Designing a minibinder against a Chloroflexota ester cyclase

The target is an ester cyclase from a Chloroflexota bacterium.

Target sequence: MGDARAVVEEKVRLRNADDREGSAALFDERCELEGPGGLKFTGPDGWREMFDLWRAAFPDNALRNVVIRGAGDLCVEEARFVATHTGTLHTPTRVIPPTGSEVDLRYSIVHTVENGRITSFHLYFDQAEMLMQLGLMPLPAAAS

Starting binder sequence: MTKEEGIDRVIRRLKELLRKLGAGEYTEEEYKEVELQRDFYKENVDNLPNPKARKAVKEFLEELERIEG

All structures and binding outcomes here are a computer model's predictions, not measurements.

In round 1, the binder receives P49→L and is predicted to end up binding worse. In the starting design, this loop proline rests against the target's S101, L134 and G135. With leucine, the model finds no reliable placement for the binder, perhaps because the branched, nonpolar side chain fits this spot poorly. The starting design is kept.

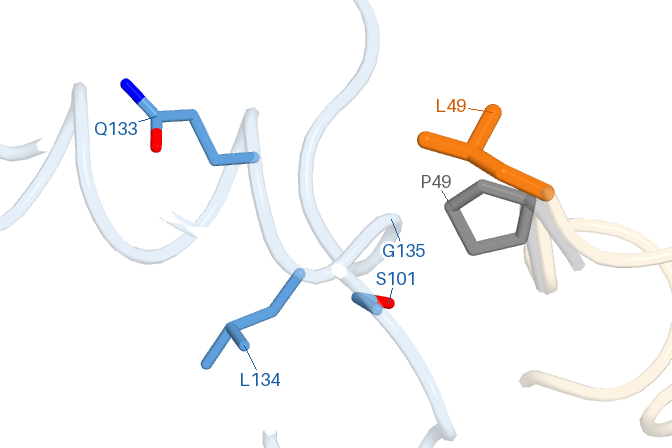
P49→L overlaid on the earlier pose, with the old side chain gray, the new one orange and target residues S101, Q133, L134 and G135 blue. Here and below, any dashes link polar atoms that lie close in one sampled model; the description keeps to bonds found in a majority of the models.

In round 2, the N47→Y replacement severely compromises predicted affinity. N47, in the binder's second helix, only grazes the target's G135, and the variant cannot be placed with confidence. There may be too little room here for an aromatic ring, and asparagine stays.

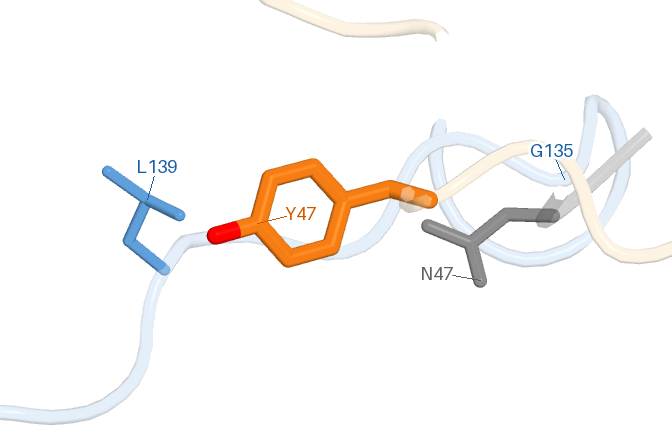
N47→Y beside target residues G135 and L139.

Round 3 tests E65→D, and predicted affinity is similar to that of the best design so far. Neither acid makes lasting contact with the target from this position in the third helix, so shortening the side chain plausibly matters little. The replacement is not adopted.

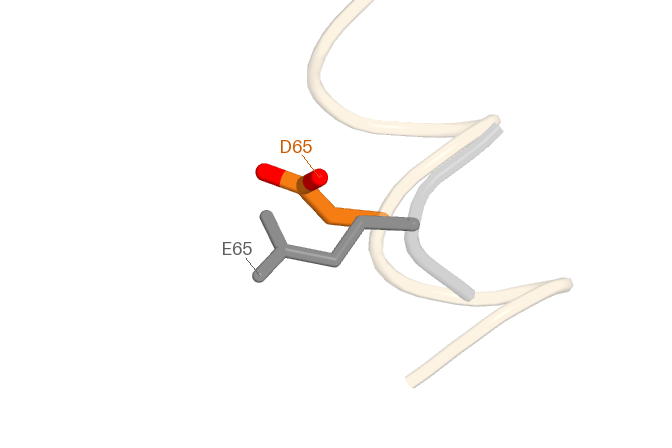
E65→D, with no target residue near enough to show.

As for L36→I with P49→K in round 4, the binder is predicted to bind better. In the second helix, L36 lies against the target's V95 and P97, which isoleucine only brushes. K49 exchanges the proline's packing for hydrogen bonds to the backbone of target M132 and Q133. Binder I7 also gains contact with target T86, and binder N50 with target G100. Lysine's long reach and hydrogen-bonding tip may explain the gain, though neither replacement is tested alone. Both are carried forward.

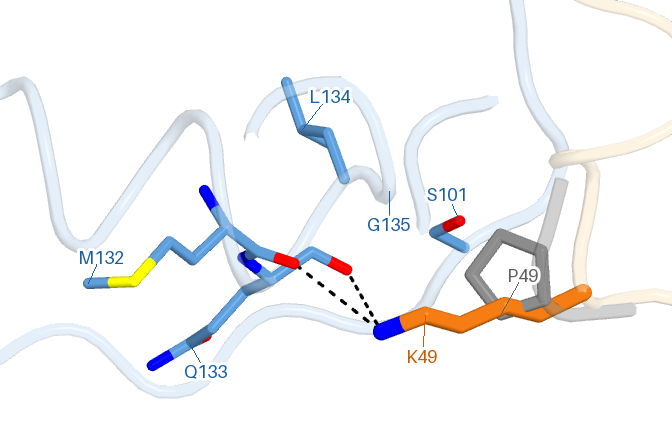
P49→K with target residues S101 and M132 through G135.

In round 5, the I36→F replacement leaves predicted affinity about unchanged. Phenylalanine restores close contact with the target's V95 and P97, which suggests that fuller packing here adds little. The design keeps I36.

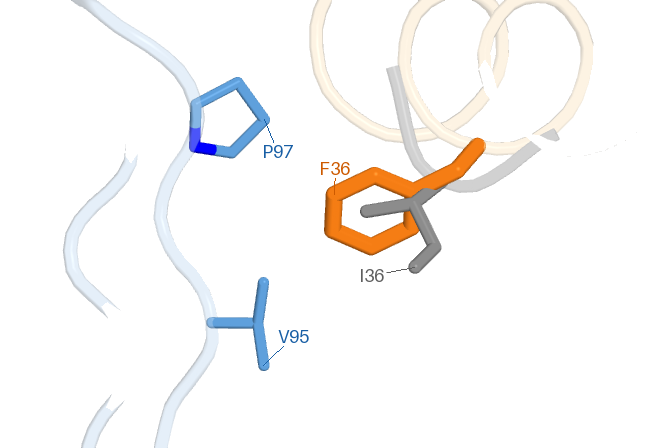
I36→F beside target residues V95 and P97.

Round 6 tests V57→A, and predicted affinity is far lower than that of the best design so far. Neither side chain steadily touches the target from the third helix. Elsewhere, binder I7 loses target T86 while binder I36 gains target P97. Direct contacts do not explain the drop, although a smaller residue might alter how the binder's helices sit together. V57 remains.

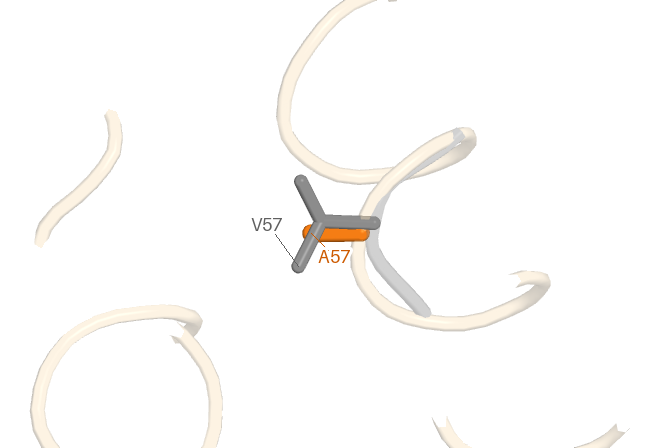
V57→A, with the old binder overlaid on the new pose and no target residue in range.

With I7→V and N50→H in round 7, the binder ends up binding far worse in the model. Beforehand, I7 in the first helix meets the target's T86 and G100, and the loop residue N50 also meets G100. Afterward, no dependable complex emerges. Valine may be too short or histidine too bulky, and this round cannot separate the two. Both are discarded.

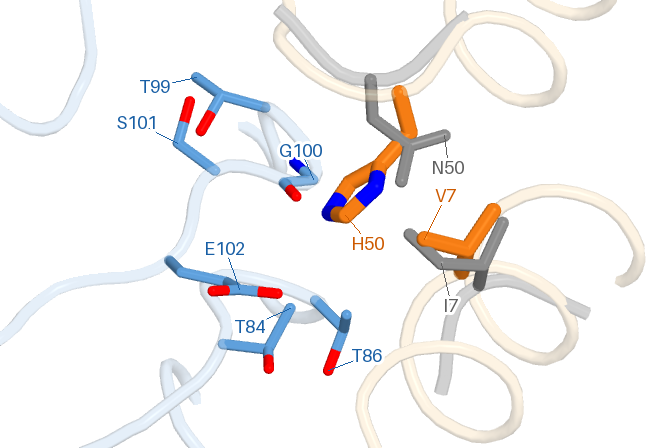
I7→V and N50→H overlaid on the earlier pose, near target residues including T86 and G100.

In round 8, the K3→T and N47→P replacements sharply reduce predicted affinity. K3, in the first helix, touches the target's T84 and forms a salt bridge with its E102, whereas threonine packs against E102 and hydrogen-bonds to it. Binder P47 only skims target G135 and L136. The whole binder shifts: its M1 leaves target P59, and its M1 and R9 take over from I7 and V10 at target T86. Proline may distort the second helix, but its effect is not isolated. Neither replacement is kept.

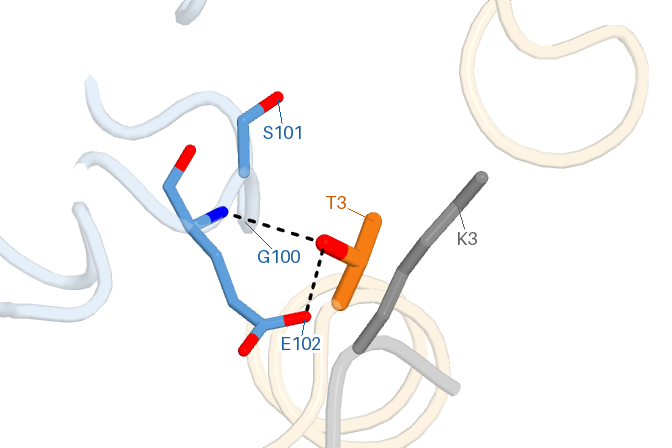
K3→T near target residues G100, S101 and E102, with the old binder overlaid on the new pose.

Round 9 combines V10→E with N47→F, and predicted affinity is far lower than that of the best design so far. V10, in the first helix, sits against the target's T86 and P98, while N47 lies at the edge of target G135. The variant has no convincing binding position. Burying a charge could be responsible, as could another ring at position 47, and the pair is dropped.

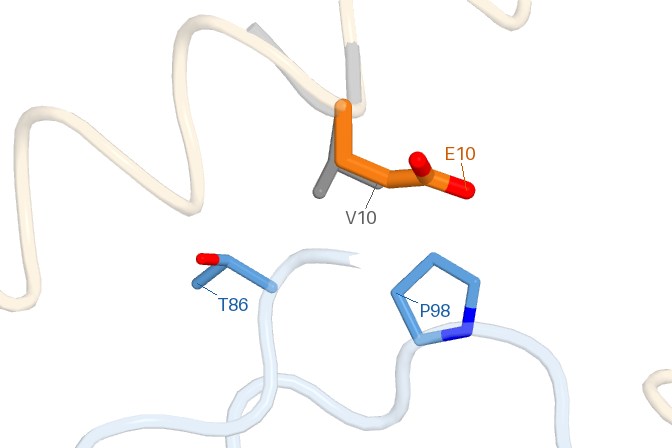
V10→E overlaid on the earlier pose, beside target residues T86 and P98.

As for L48→Q in round 10, the binder is expected to bind far worse. This loop leucine leans on the target's T99, and with glutamine the model cannot settle on a complex. A polar amide is probably a poor substitute for nonpolar contact with the threonine. L48 stays.

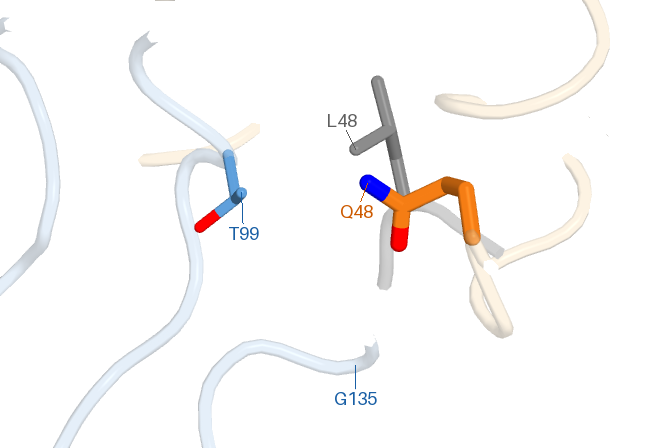
L48→Q with target residues T99 and G135.

In round 11, the K3→A replacement boosts predicted affinity. Alanine keeps the contact with the target's T84 but gives up the salt bridge to its E102, so that bridge appears dispensable. No new contact explains the gain, though a small, helix-favoring residue may suit the start of the first helix. A3 joins the best design so far.

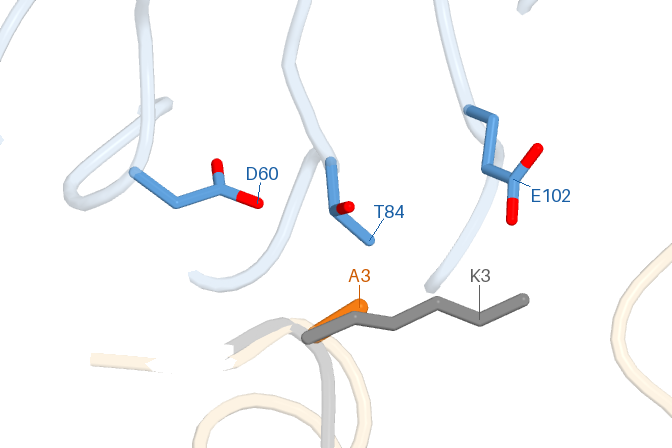
K3→A with target residues D60, T84 and E102.

Round 12 pairs I36→L with F40→Y, and predicted affinity is far lower than that of the best design so far. Before the change, I36 touches the target's V95, and F40, also in the second helix, nestles among target I96, P97, T99 and L136. The variant cannot be reliably placed. Since the starting design accommodates L36, the likelier cause is tyrosine's hydroxyl entering a largely nonpolar site. Both replacements are set aside.

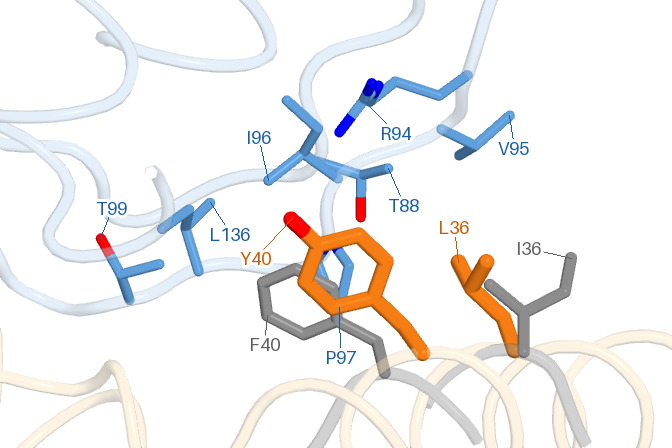
F40→Y and I36→L among target residues including V95, I96, P97, T99 and L136.

With A53→V in round 13, the binder is predicted to end up binding far better. Alanine, in the third helix, scarcely reaches the target's T99, while valine packs against it. The two extra methyl groups probably fill a gap at a residue already contacted by the binder's F40 and L48. V53 is carried forward.

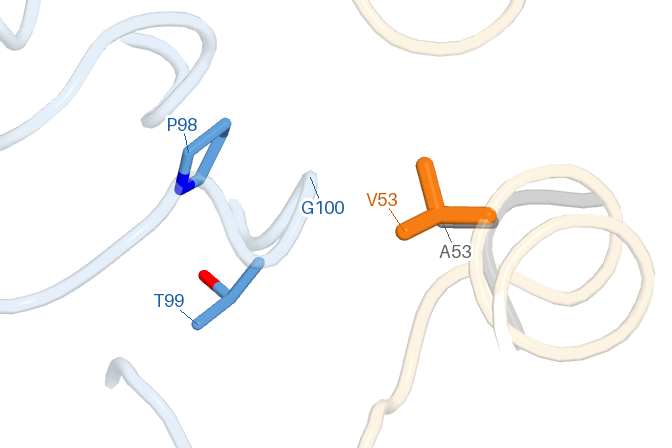
A53→V beside target residues P98, T99 and G100.

In round 14, the V57→A replacement is tried again and spares predicted affinity. Position 57 still has no lasting target contact with either residue. The binder has acquired A3 and V53 since round 6, and a firmer interface may now absorb the change. With no clear gain, V57 is retained.

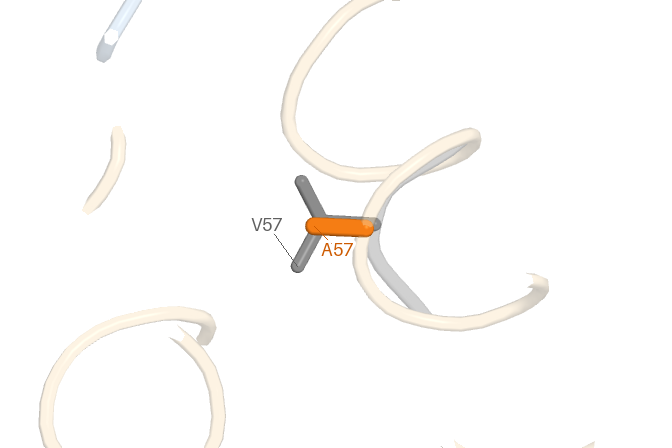
V57→A, with no target residue close enough to appear.

Round 15 tests V53→E, and predicted affinity is far lower than that of the best design so far. Where valine rests on the target's T99, glutamate yields no trustworthy complex. Together with the result for alanine, this suggests that the site needs nonpolar bulk and tolerates a charge poorly. V53 stays.

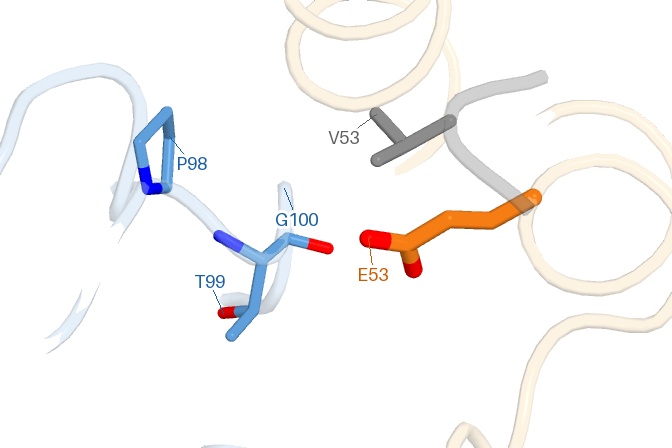
V53→E beside target residues P98, T99 and G100.

As for N50→H in round 16, the binder is predicted to bind about as well as before. Histidine touches the target's G100 just as asparagine does. This points to I7→V as the likelier cause of the loss in round 7, although the surrounding design has since changed. N50 is kept.

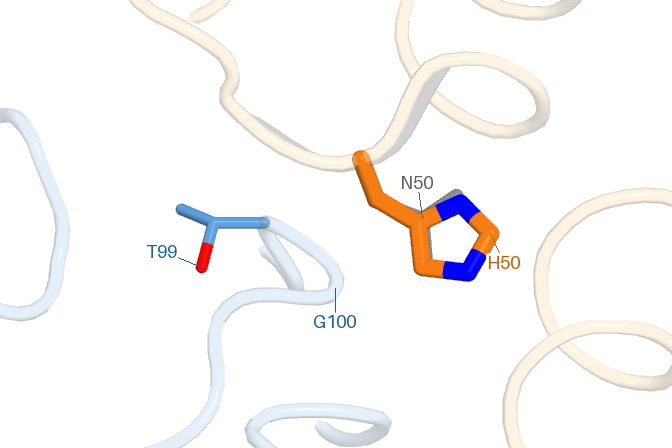
N50→H with target residues T99 and G100.

The best design overall is the one from round 13. It carries K3→A, L36→I, P49→K and A53→V, has a confidently modelled interface, and is predicted to bind far better than the starting design.

Final binder sequence: MTAEEGIDRVIRRLKELLRKLGAGEYTEEEYKEVEIQRDFYKENVDNLKNPKVRKAVKEFLEELERIEG

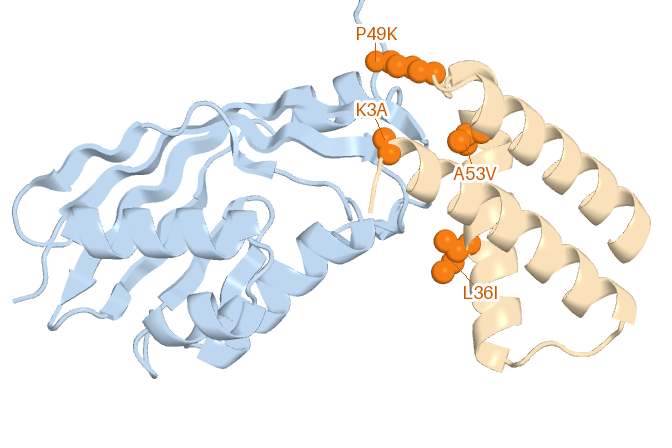
The final complex, with the target pale blue, the binder pale orange and side chains that differ from the start as orange spheres.

The predictions favor a binder that covers the target's I96 to G100 stretch with well-fitted, mostly nonpolar side chains. Target T99 is central, surrounded by the ring of binder F40 and the aliphatic L48 and V53. Binder Q37 and Y41 cover target P97, and Y41 also hydrogen-bonds to the backbone of target P98. From the first helix, the nonpolar I7 and V10 meet target T86 while R9 bonds to its backbone. Elsewhere, binder N44 rests on target L136, and K49 offers a long hydrogen-bond donor to the backbone of target M132 and Q133. Alanine is favored over a salt-bridging lysine at binder position 3, while positions 36 and 50 allow some variation.

The predictions argue against glutamine at binder position 48, a negative charge at 53, leucine at 49 and an aromatic ring at 47. Shortening I7, adding a charge at 10, adding a hydroxyl to F40 and placing proline at 47 are also suspect, though each appears only alongside another replacement. Even away from the interface, as at V57, trimming a side chain can be predicted to cost much in one design and little in another.